# Reading a nanobody interface with a PepSY domain-containing protein

The starting design is a 120-residue nanobody set against a PepSY domain-containing protein from Gammaproteobacteria. All structures and binding effects described here are computed, not measured.

Target sequence: MLLLVGSAVGDQPWESLHGEVRRGEVVPLDTILDWLEAHYIGDVLEVEVEREDGYVEYEIKLLGPQGQVVEFEFDGHNGQLMAIEGVRINDMRR

Starting nanobody: QLQLVESGGGLVQPGGSLRLSCEASGFDVEDHYMGWYRQAPGKQRELVAYIAVEGDTNYADSVKGRFTISRDNAKNTVYLQMNSLRPEDTAIYYCAKLVFRGGRVKDAYWGKGTPVTVSS

Predicted structure:
């Protein structure tokens, strides 16, 4: 993942700790999917790209081995996993 | 139903240490950004530390090197180890589940807090 430094939206006390990513530049989806496959069991059901105030977020749904649908939310600019939503998530961890 | 229960606060002398605990229920701490806020009297609530889903930790400059956030996923608990405490660390400390969006904390769900007083 390529991290680009820049101010995106106002100042947060934590931007220096996270690094800053310029708007409009995103981590390639394939990079995120490769990471996800390396860490979680499941088949990709859906990829959604959300845009909010110029920020890009990837939302990826996996179908787990017990039929569970688990959603993974990634920051599209630095590739960080932001949240995991669903049930029986632990059964999908590698 | 989501619950966060903070504990471990108290009165301590400058230079002392405290360990705060935050037991979560209704969700797993390993699946979300978790953090600690503090609010001193007459001040705005400020985020002092957080731990990312992937385990990376981050700190406000005012506490870096003195505070350590960690978690125990088996106990569904987040900790804040506070060393070398100073009078300016006096505050009510709140554990929070964080929602980052657009490079910023957009929402936080937090408990009732645990008070920490650092004085001679």
């Amino acid at each position: 993942m390529l991290l680009l430094v820049g101010s995106a939206v106002g100042d947060q006390p934590w931007e220096s700790l996270h690094g800053e990513v310029r708007r409009g530049e995103v981590v390639p989806l394939d990079t995120i999917l490769d990471w996800l496959e390396a860490h979680y069991i499941g088949d990709v059901l859906e990829v959604e790209v959300e845009r909010e105030d110029g920020y890009v977020e990837y939302e990826i749904k996996l179908l787990g081995p017990q039929g569970q649908v688990v959603e993974f939310e990634f920051d599209g600019h630095n590739g960080q996993l932001m949240a995991i939503e669903g049930v029986r998530i632990n059964d999908m961890r590698r | 139903q989501l619950q966060l229960v903070e504990s471990g606060g108290g009165l301590v002398q400058p230079g002392g240490s405290l360990r705060l605990s935050c037991e979560a229920s209704g969700f797993d701490v390993e699946d979300h950004y978790m953090g600690w806020y503090r609010q001193a009297p007459g001040k705005q609530r400020e985020l002092v530390a957080y731990i990312a889903v992937e385990g990376d930790t981050n700190y406000a400059d005012s506490v870096k090197g003195r505070f350590t956030i960690s978690r125990d996923n088996a106990k569904n608990t987040v900790y804040l180890q506070m060393n070398s405490l100073r009078p300016e660390d006096t505050a009510i400390y709140y554990c929070a589940k964080l929602v980052f969006r657009g490079g910023r904390v957009k929402d936080a769900y937090w408990g009732k807090g645990t008070p920490v007083t650092v004085s001679s």

Numbering runs sequentially along each chain, not by an antibody scheme. In the binder's first recognition loop, CDR1, Glu30 and Asp31 form salt bridges with target Arg93, and Tyr33 rests on target Met82. In CDR2, Val53 and Glu54 together cover target Trp35, Leu81 and Met82. In CDR3, Phe100 meets target His18 and Met82, while Arg101 and Lys106 pair with target Glu57 and Glu52, respectively. Binder Leu47, Tyr50 and Ala60 gather around target Trp14.

Each trial makes one change to the parent sequence, the best binder design so far.

## Trial 1: Val105 to Leu

Q: What does a longer hydrophobic side chain do at this CDR3 position?

A: Predicted binding is about the same, so valine stays. Valine has no steady contact, and leucine only grazes target Val9, Gly10 and Glu15.

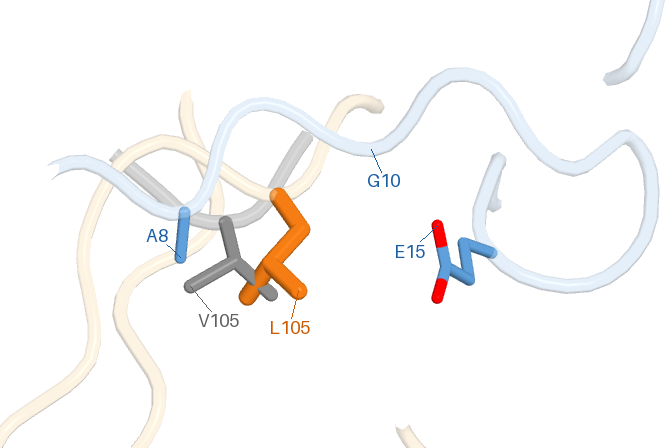
Val105 to Leu, with the old side chain gray, the new one orange, and target Ala8, Gly10 and Glu15 blue. In every panel, a dashed line is a polar contact in that particular model; some don't hold up in repeat predictions, and the text doesn't count them.

## Trial 2: Arg104 to Thr

Q: Does removing the neighboring positive charge matter?

A: The predicted effect is neutral, and arginine remains. Its light contacts with target Gly10, Asp11 and Glu15 disappear and the pose shifts, suggesting that those contacts contribute little.

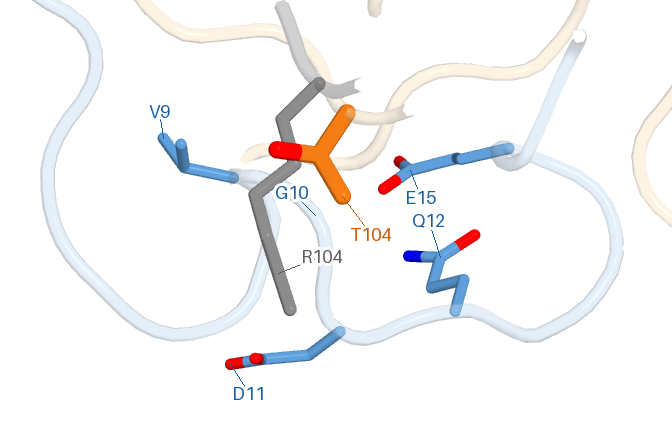
Arg104 to Thr beside target Gly10, Asp11 and Glu15.

## Trial 3: Gly102 to Phe

Q: What happens when an aromatic residue replaces a flexible CDR3 glycine?

A: The variant is predicted to bind better and becomes the parent sequence. Glycine only brushes target Tyr55 and Glu57. Phenylalanine lies against both, plus target Glu50, Arg51 and Glu52, and makes a backbone hydrogen bond to Glu57. Charged side chains have nonpolar stems, which may join the tyrosine in seating the ring. Binder Tyr33, Phe100 and Gly103 also gain contacts with target Leu17.

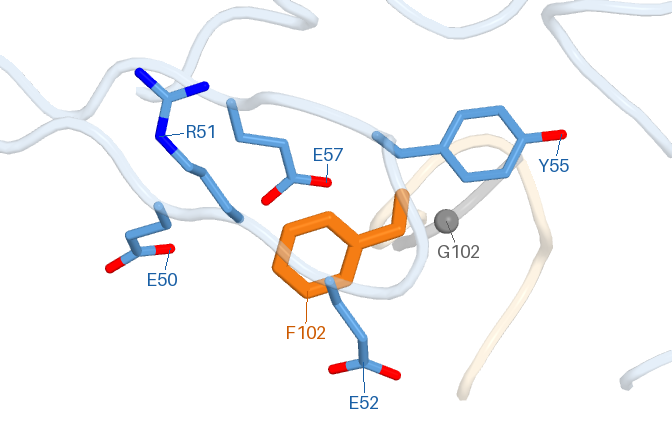
Gly102 to Phe with target Glu50, Arg51, Glu52, Tyr55 and Glu57.

## Trial 4: Asn58 to His

Q: How does a polar ring compare with an amide in CDR2?

A: The two are computed to be about equal, so asparagine stays. A faint contact with target Trp14 vanishes. The binder also repositions, lifting its Leu47 and Tyr50 off that tryptophan without evident cost.

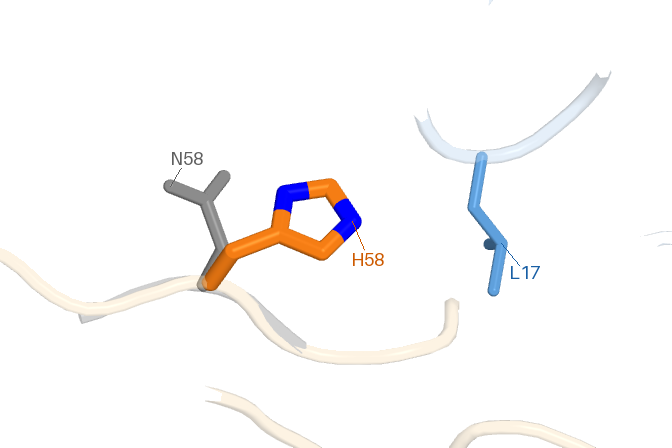
Asn58 to His near target Leu17, with the old binder overlaid on the new pose.

## Trial 5: His32 to Asn

Q: And the opposite exchange, ring to amide, in CDR1?

A: The predicted effect is strongly negative, and histidine is retained. It only skims target Met82, Ala83, Ile84 and Glu85, while asparagine makes no lasting contact. Such light contacts do not explain so large a loss; histidine may help shape the loop.

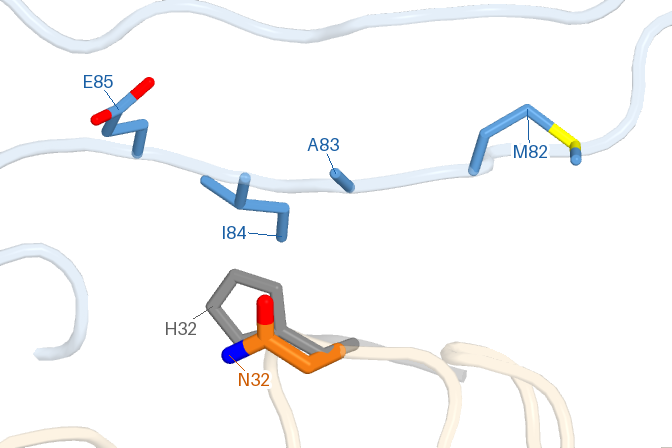
His32 to Asn beside target Met82, Ala83, Ile84 and Glu85.

## Trial 6: Phe102 to Gln

Q: How does a polar side chain fare among the charged target residues around this position?

A: It is predicted to bind worse, so phenylalanine stays. Glutamine keeps the backbone hydrogen bond to target Glu57 but fits closely against only target Glu52 and Tyr55. Binder Arg101 also loses a salt bridge to target Glu50. The broad ring may both cover this patch and position its neighbor.

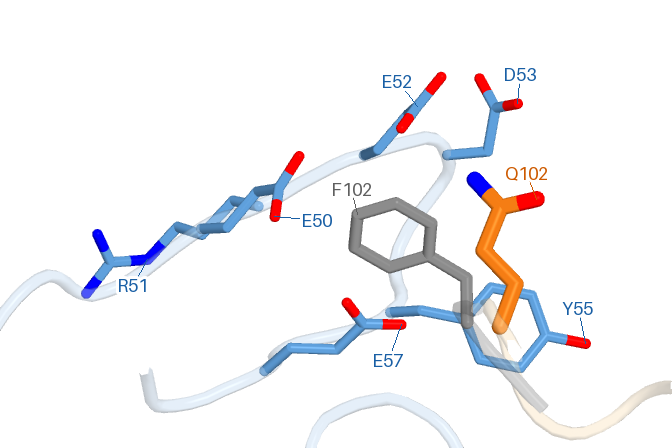
Phe102 to Gln with target Glu50, Glu52, Tyr55 and Glu57.

## Trial 7: Tyr59 to Ser

Q: What follows from shrinking this CDR2 aromatic residue?

A: No real change in binding is predicted, and the parent sequence stands. Serine gives up only a glancing contact with target Trp14.

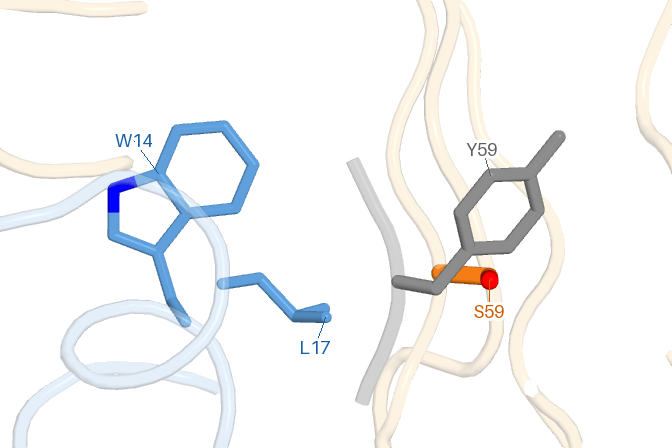
Tyr59 to Ser near target Trp14 and Leu17.

## Trial 8: Lys106 to Asn

Q: What if this CDR3 lysine becomes shorter and neutral?

A: The change is computed to be unfavorable and is dropped. In the parent sequence, lysine merely skirts target Gly6, Ser7 and Ala8; asparagine brushes target Trp14 instead. The cost may be indirect, since target Leu17 loses both its packing with binder Tyr33 and its backbone hydrogen bond with binder Gly103.

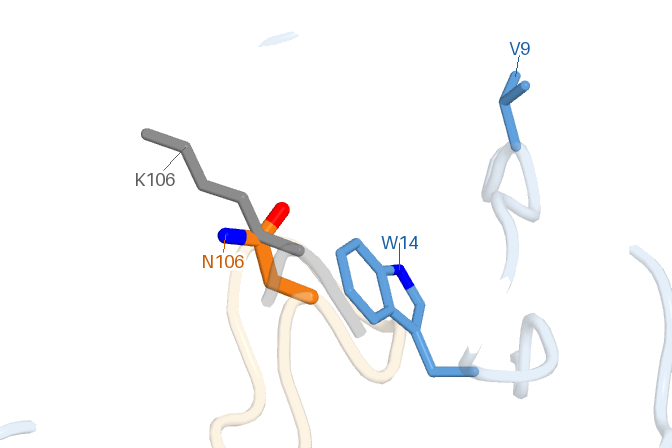
Lys106 to Asn with target Val9 and Trp14.

## Trial 9: Tyr33 to Asn

Q: What does a small amide do in place of this CDR1 ring?

A: The variant is expected to be a much weaker binder, so tyrosine remains. Tyrosine presses against target Leu17 and Met82 and hydrogen-bonds to target Gln80, whereas asparagine scarcely reaches target Gln80, Leu81 and Met82. Nearby contacts rearrange too, but lost hydrophobic coverage is a plausible cause.

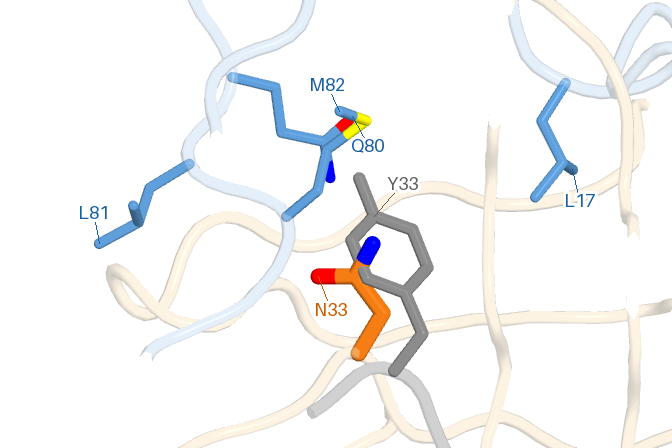
Tyr33 to Asn beside target Leu17, Gln80, Leu81 and Met82.

## Trial 10: Val53 to Asp

Q: How is a negative charge received at this CDR2 position?

A: It is computed to be highly unfavorable, and valine stays. Valine nestles against target Leu81 and Met82, where a carboxylate would probably shed water without finding a partner. The variant cannot be placed reliably on the target, so its contacts are unknown.

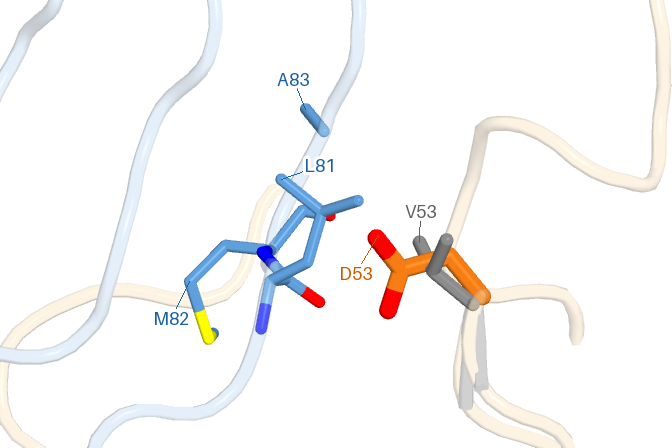
Val53 to Asp near target Leu81, Met82 and Ala83, with the variant overlaid on the earlier pose.

## Trial 11: Arg104 to Lys

Q: Does the kind of positive group matter here?

A: Predicted binding holds level, and arginine is kept. Both side chains lightly touch target Glu15, and lysine adds only a marginal contact with target Ser16.

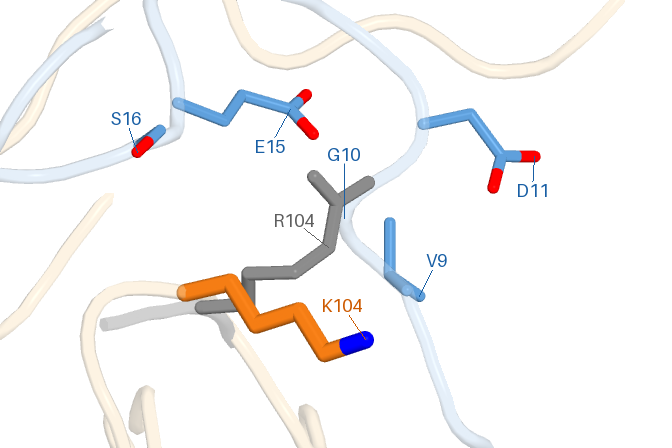
Arg104 to Lys with target Asp11, Glu15 and Ser16.

## Trial 12: Arg101 to Asn

Q: What happens when the other CDR3 arginine becomes a neutral amide?

A: This variant is predicted to bind far worse and is set aside. Arginine forms salt bridges with target Glu50 and Glu57 and lies along the latter. Asparagine offers just a hydrogen bond to Glu57, so this acidic patch appears to reward charge and reach.

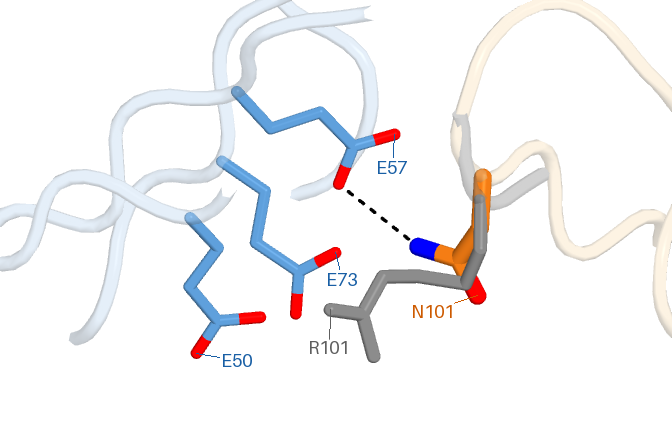
Arg101 to Asn facing target Glu50, Glu57 and Glu73.

## Trial 13: Tyr59 to Phe

Q: What if this CDR2 tyrosine loses only its hydroxyl?

A: The computed effect is negligible, so tyrosine stays. Either ring just grazes target Trp14. Together with the serine result, this suggests a tolerant position.

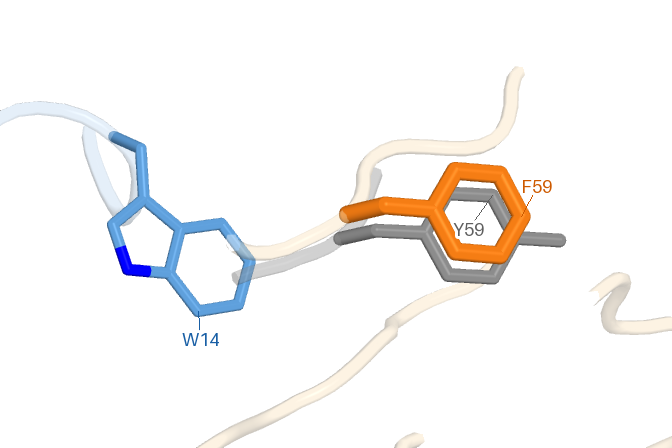
Tyr59 to Phe beside target Trp14.

## Trial 14: Arg104 to Leu

Q: How does a purely hydrophobic side chain do here?

A: The predicted effect is negative, and the change is discarded. Leucine and arginine make similarly faint contact with target Glu15, so the contacts do not explain the difference.

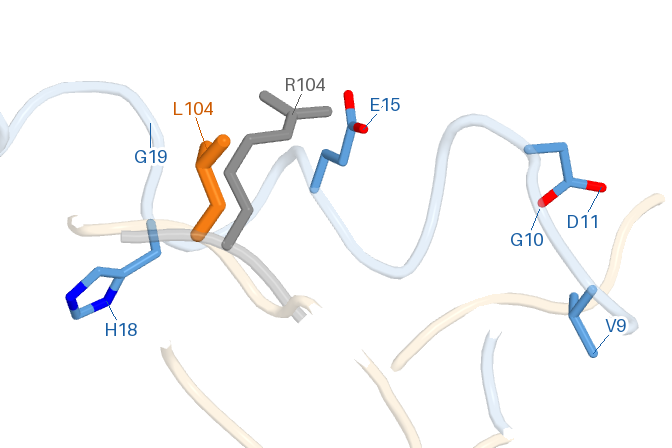
Arg104 to Leu near target Val9, Asp11, Glu15 and His18.

## Trial 15: Arg104 to Tyr

Q: And an aromatic ring at the same position?

A: Tyrosine is expected to give a weaker binder, so arginine stays. It trades the light touch on target Glu15 for packing against target Ala8, and binder Asn58 settles on target Trp14, yet added contact does not help. Since threonine and lysine are tolerated and leucine is not, this position may disfavor bulky hydrophobic groups.

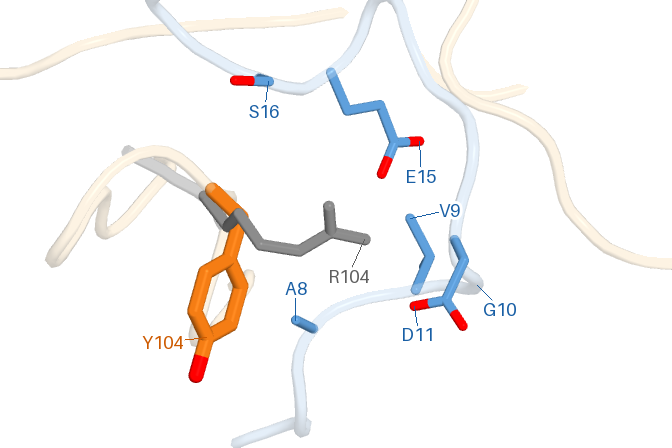
Arg104 to Tyr with target Ala8, Val9 and Glu15.

## Trial 16: Phe100 to Ile

Q: What comes of replacing this CDR3 ring with a branched aliphatic side chain?

A: The predicted effect is positive, and Ile100 joins Phe102 in the parent sequence. Old and new side chains both rest on target Leu17 and Met82, so the contacts leave the gain unexplained. The more compact isoleucine may fit more comfortably.

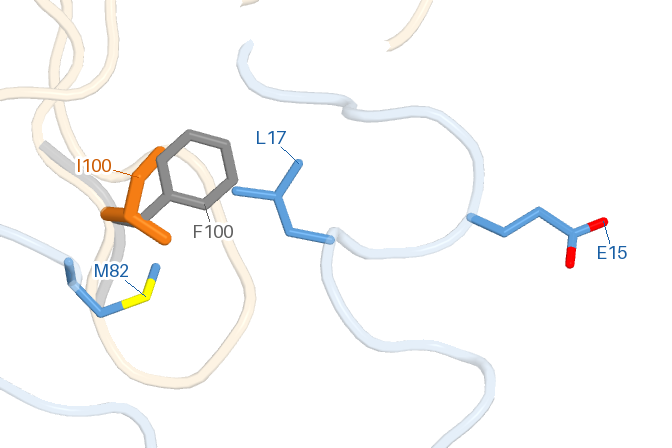
Phe100 to Ile beside target Glu15, Leu17 and Met82.

## Trial 17: Phe102 to Gly

Q: With Ile100 in the binder, what does restoring the original glycine do?

A: The reversal is computed to be strongly unfavorable, and phenylalanine stays. Its broad packing and backbone hydrogen bond give way to slight contact with target Tyr55 and Glu57. The pose moves, binder Arg101 loses its salt bridge to target Glu50, and binder Tyr33 loses its hydrogen bond to target Gln80. The ring again appears to support contacts beyond its own.

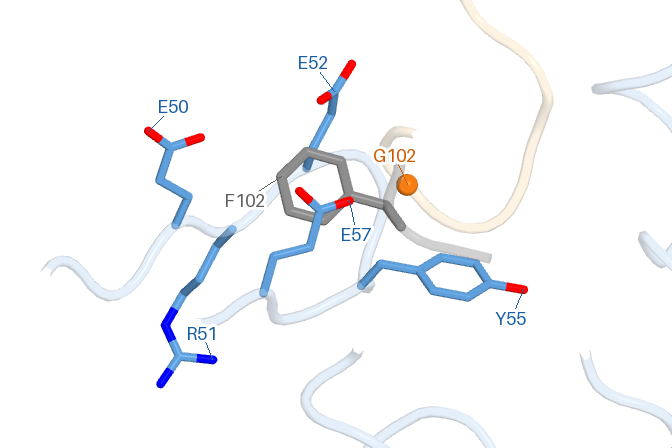
Phe102 to Gly with target Glu50, Arg51, Glu52, Tyr55 and Glu57.

## Trial 18: Tyr33 to Phe

Q: What if this CDR1 residue keeps its ring but loses its hydroxyl?

A: The variant is expected to be a stronger binder and becomes the parent sequence. Phenylalanine stays on target Met82 while giving up target Leu17 and the hydrogen bond to target Gln80. The pose shifts, and binder Leu47 leaves target Trp14. Set beside the asparagine result, this suggests that the ring matters more than the hydrogen bond, though the contacts alone do not explain the gain.

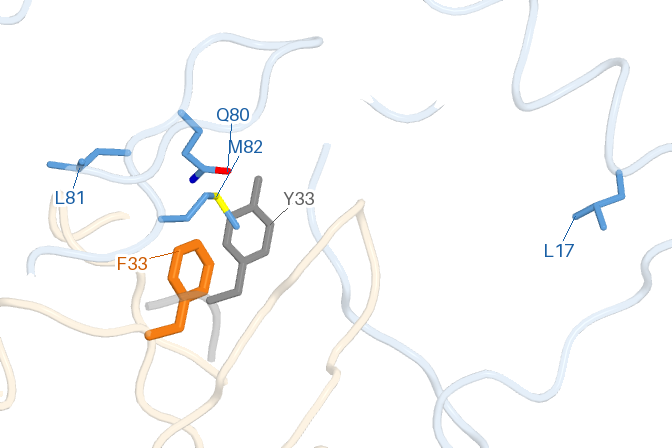
Tyr33 to Phe near target Leu17, Gln80, Leu81 and Met82.

## Trial 19: Tyr50 to Val

Q: How does a small branched residue compare with this CDR2 tyrosine?

A: Binding is predicted to be essentially unchanged, so tyrosine remains. By now it has no steady target contact, and valine only brushes target Trp14 in a shifted pose.

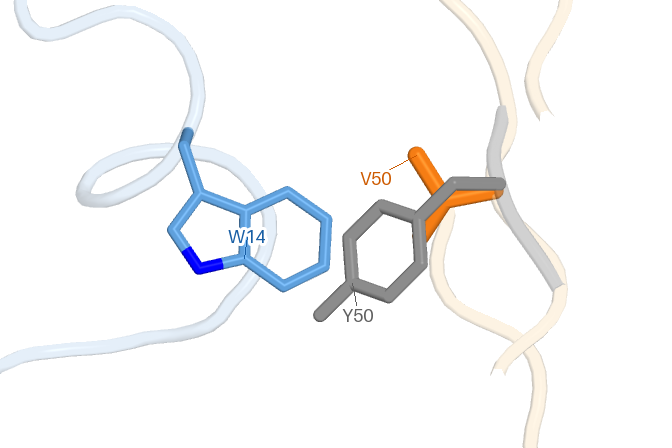
Tyr50 to Val beside target Trp14, with the old binder overlaid on the new pose.

## The final design: Tyr33 to Phe, Phe100 to Ile and Gly102 to Phe

The best design carries these three changes. It is predicted to bind far better than the starting nanobody, with a confidently modelled interface.

Final sequence: QLQLVESGGGLVQPGGSLRLSCEASGFDVEDHFMGWYRQAPGKQRELVAYIAVEGDTNYADSVKGRFTISRDNAKNTVYLQMNSLRPEDTAIYYCAKLVIRFGRVKDAYWGKGTPVTVSS

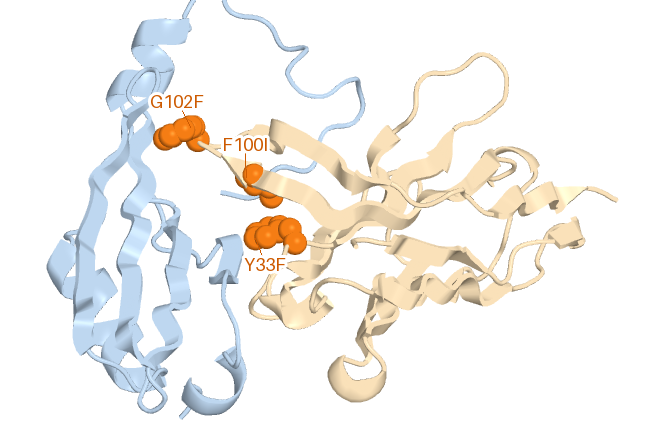
The whole final complex, with the target pale blue, the binder pale orange, and side chains that differ from the start as orange spheres.

## What this target wants from a binder

The predictions favor hydrophobic cover over target Leu81, Met82 and Ile84, supplied by an aromatic ring at binder position 33 and branched aliphatic side chains at 53 and 100. On the acidic patch they favor a long cation beside a ring. In the final design, binder Arg101 forms salt bridges with target Glu50, Glu57, Glu59 and Glu73, while binder Phe102 covers target Tyr55 and its charged neighbors. Binder Glu30 and Asp31 still pair with target Arg93, though no trial tests them.

The predictions also favor keeping binder His32 and Lys106 despite their light contacts. They argue against polar replacements like those tried at binder positions 33, 53 and 102, glycine at 102, a short neutral residue at 101, and bulky hydrophobic groups at 104. Contact with target Trp14 appears dispensable.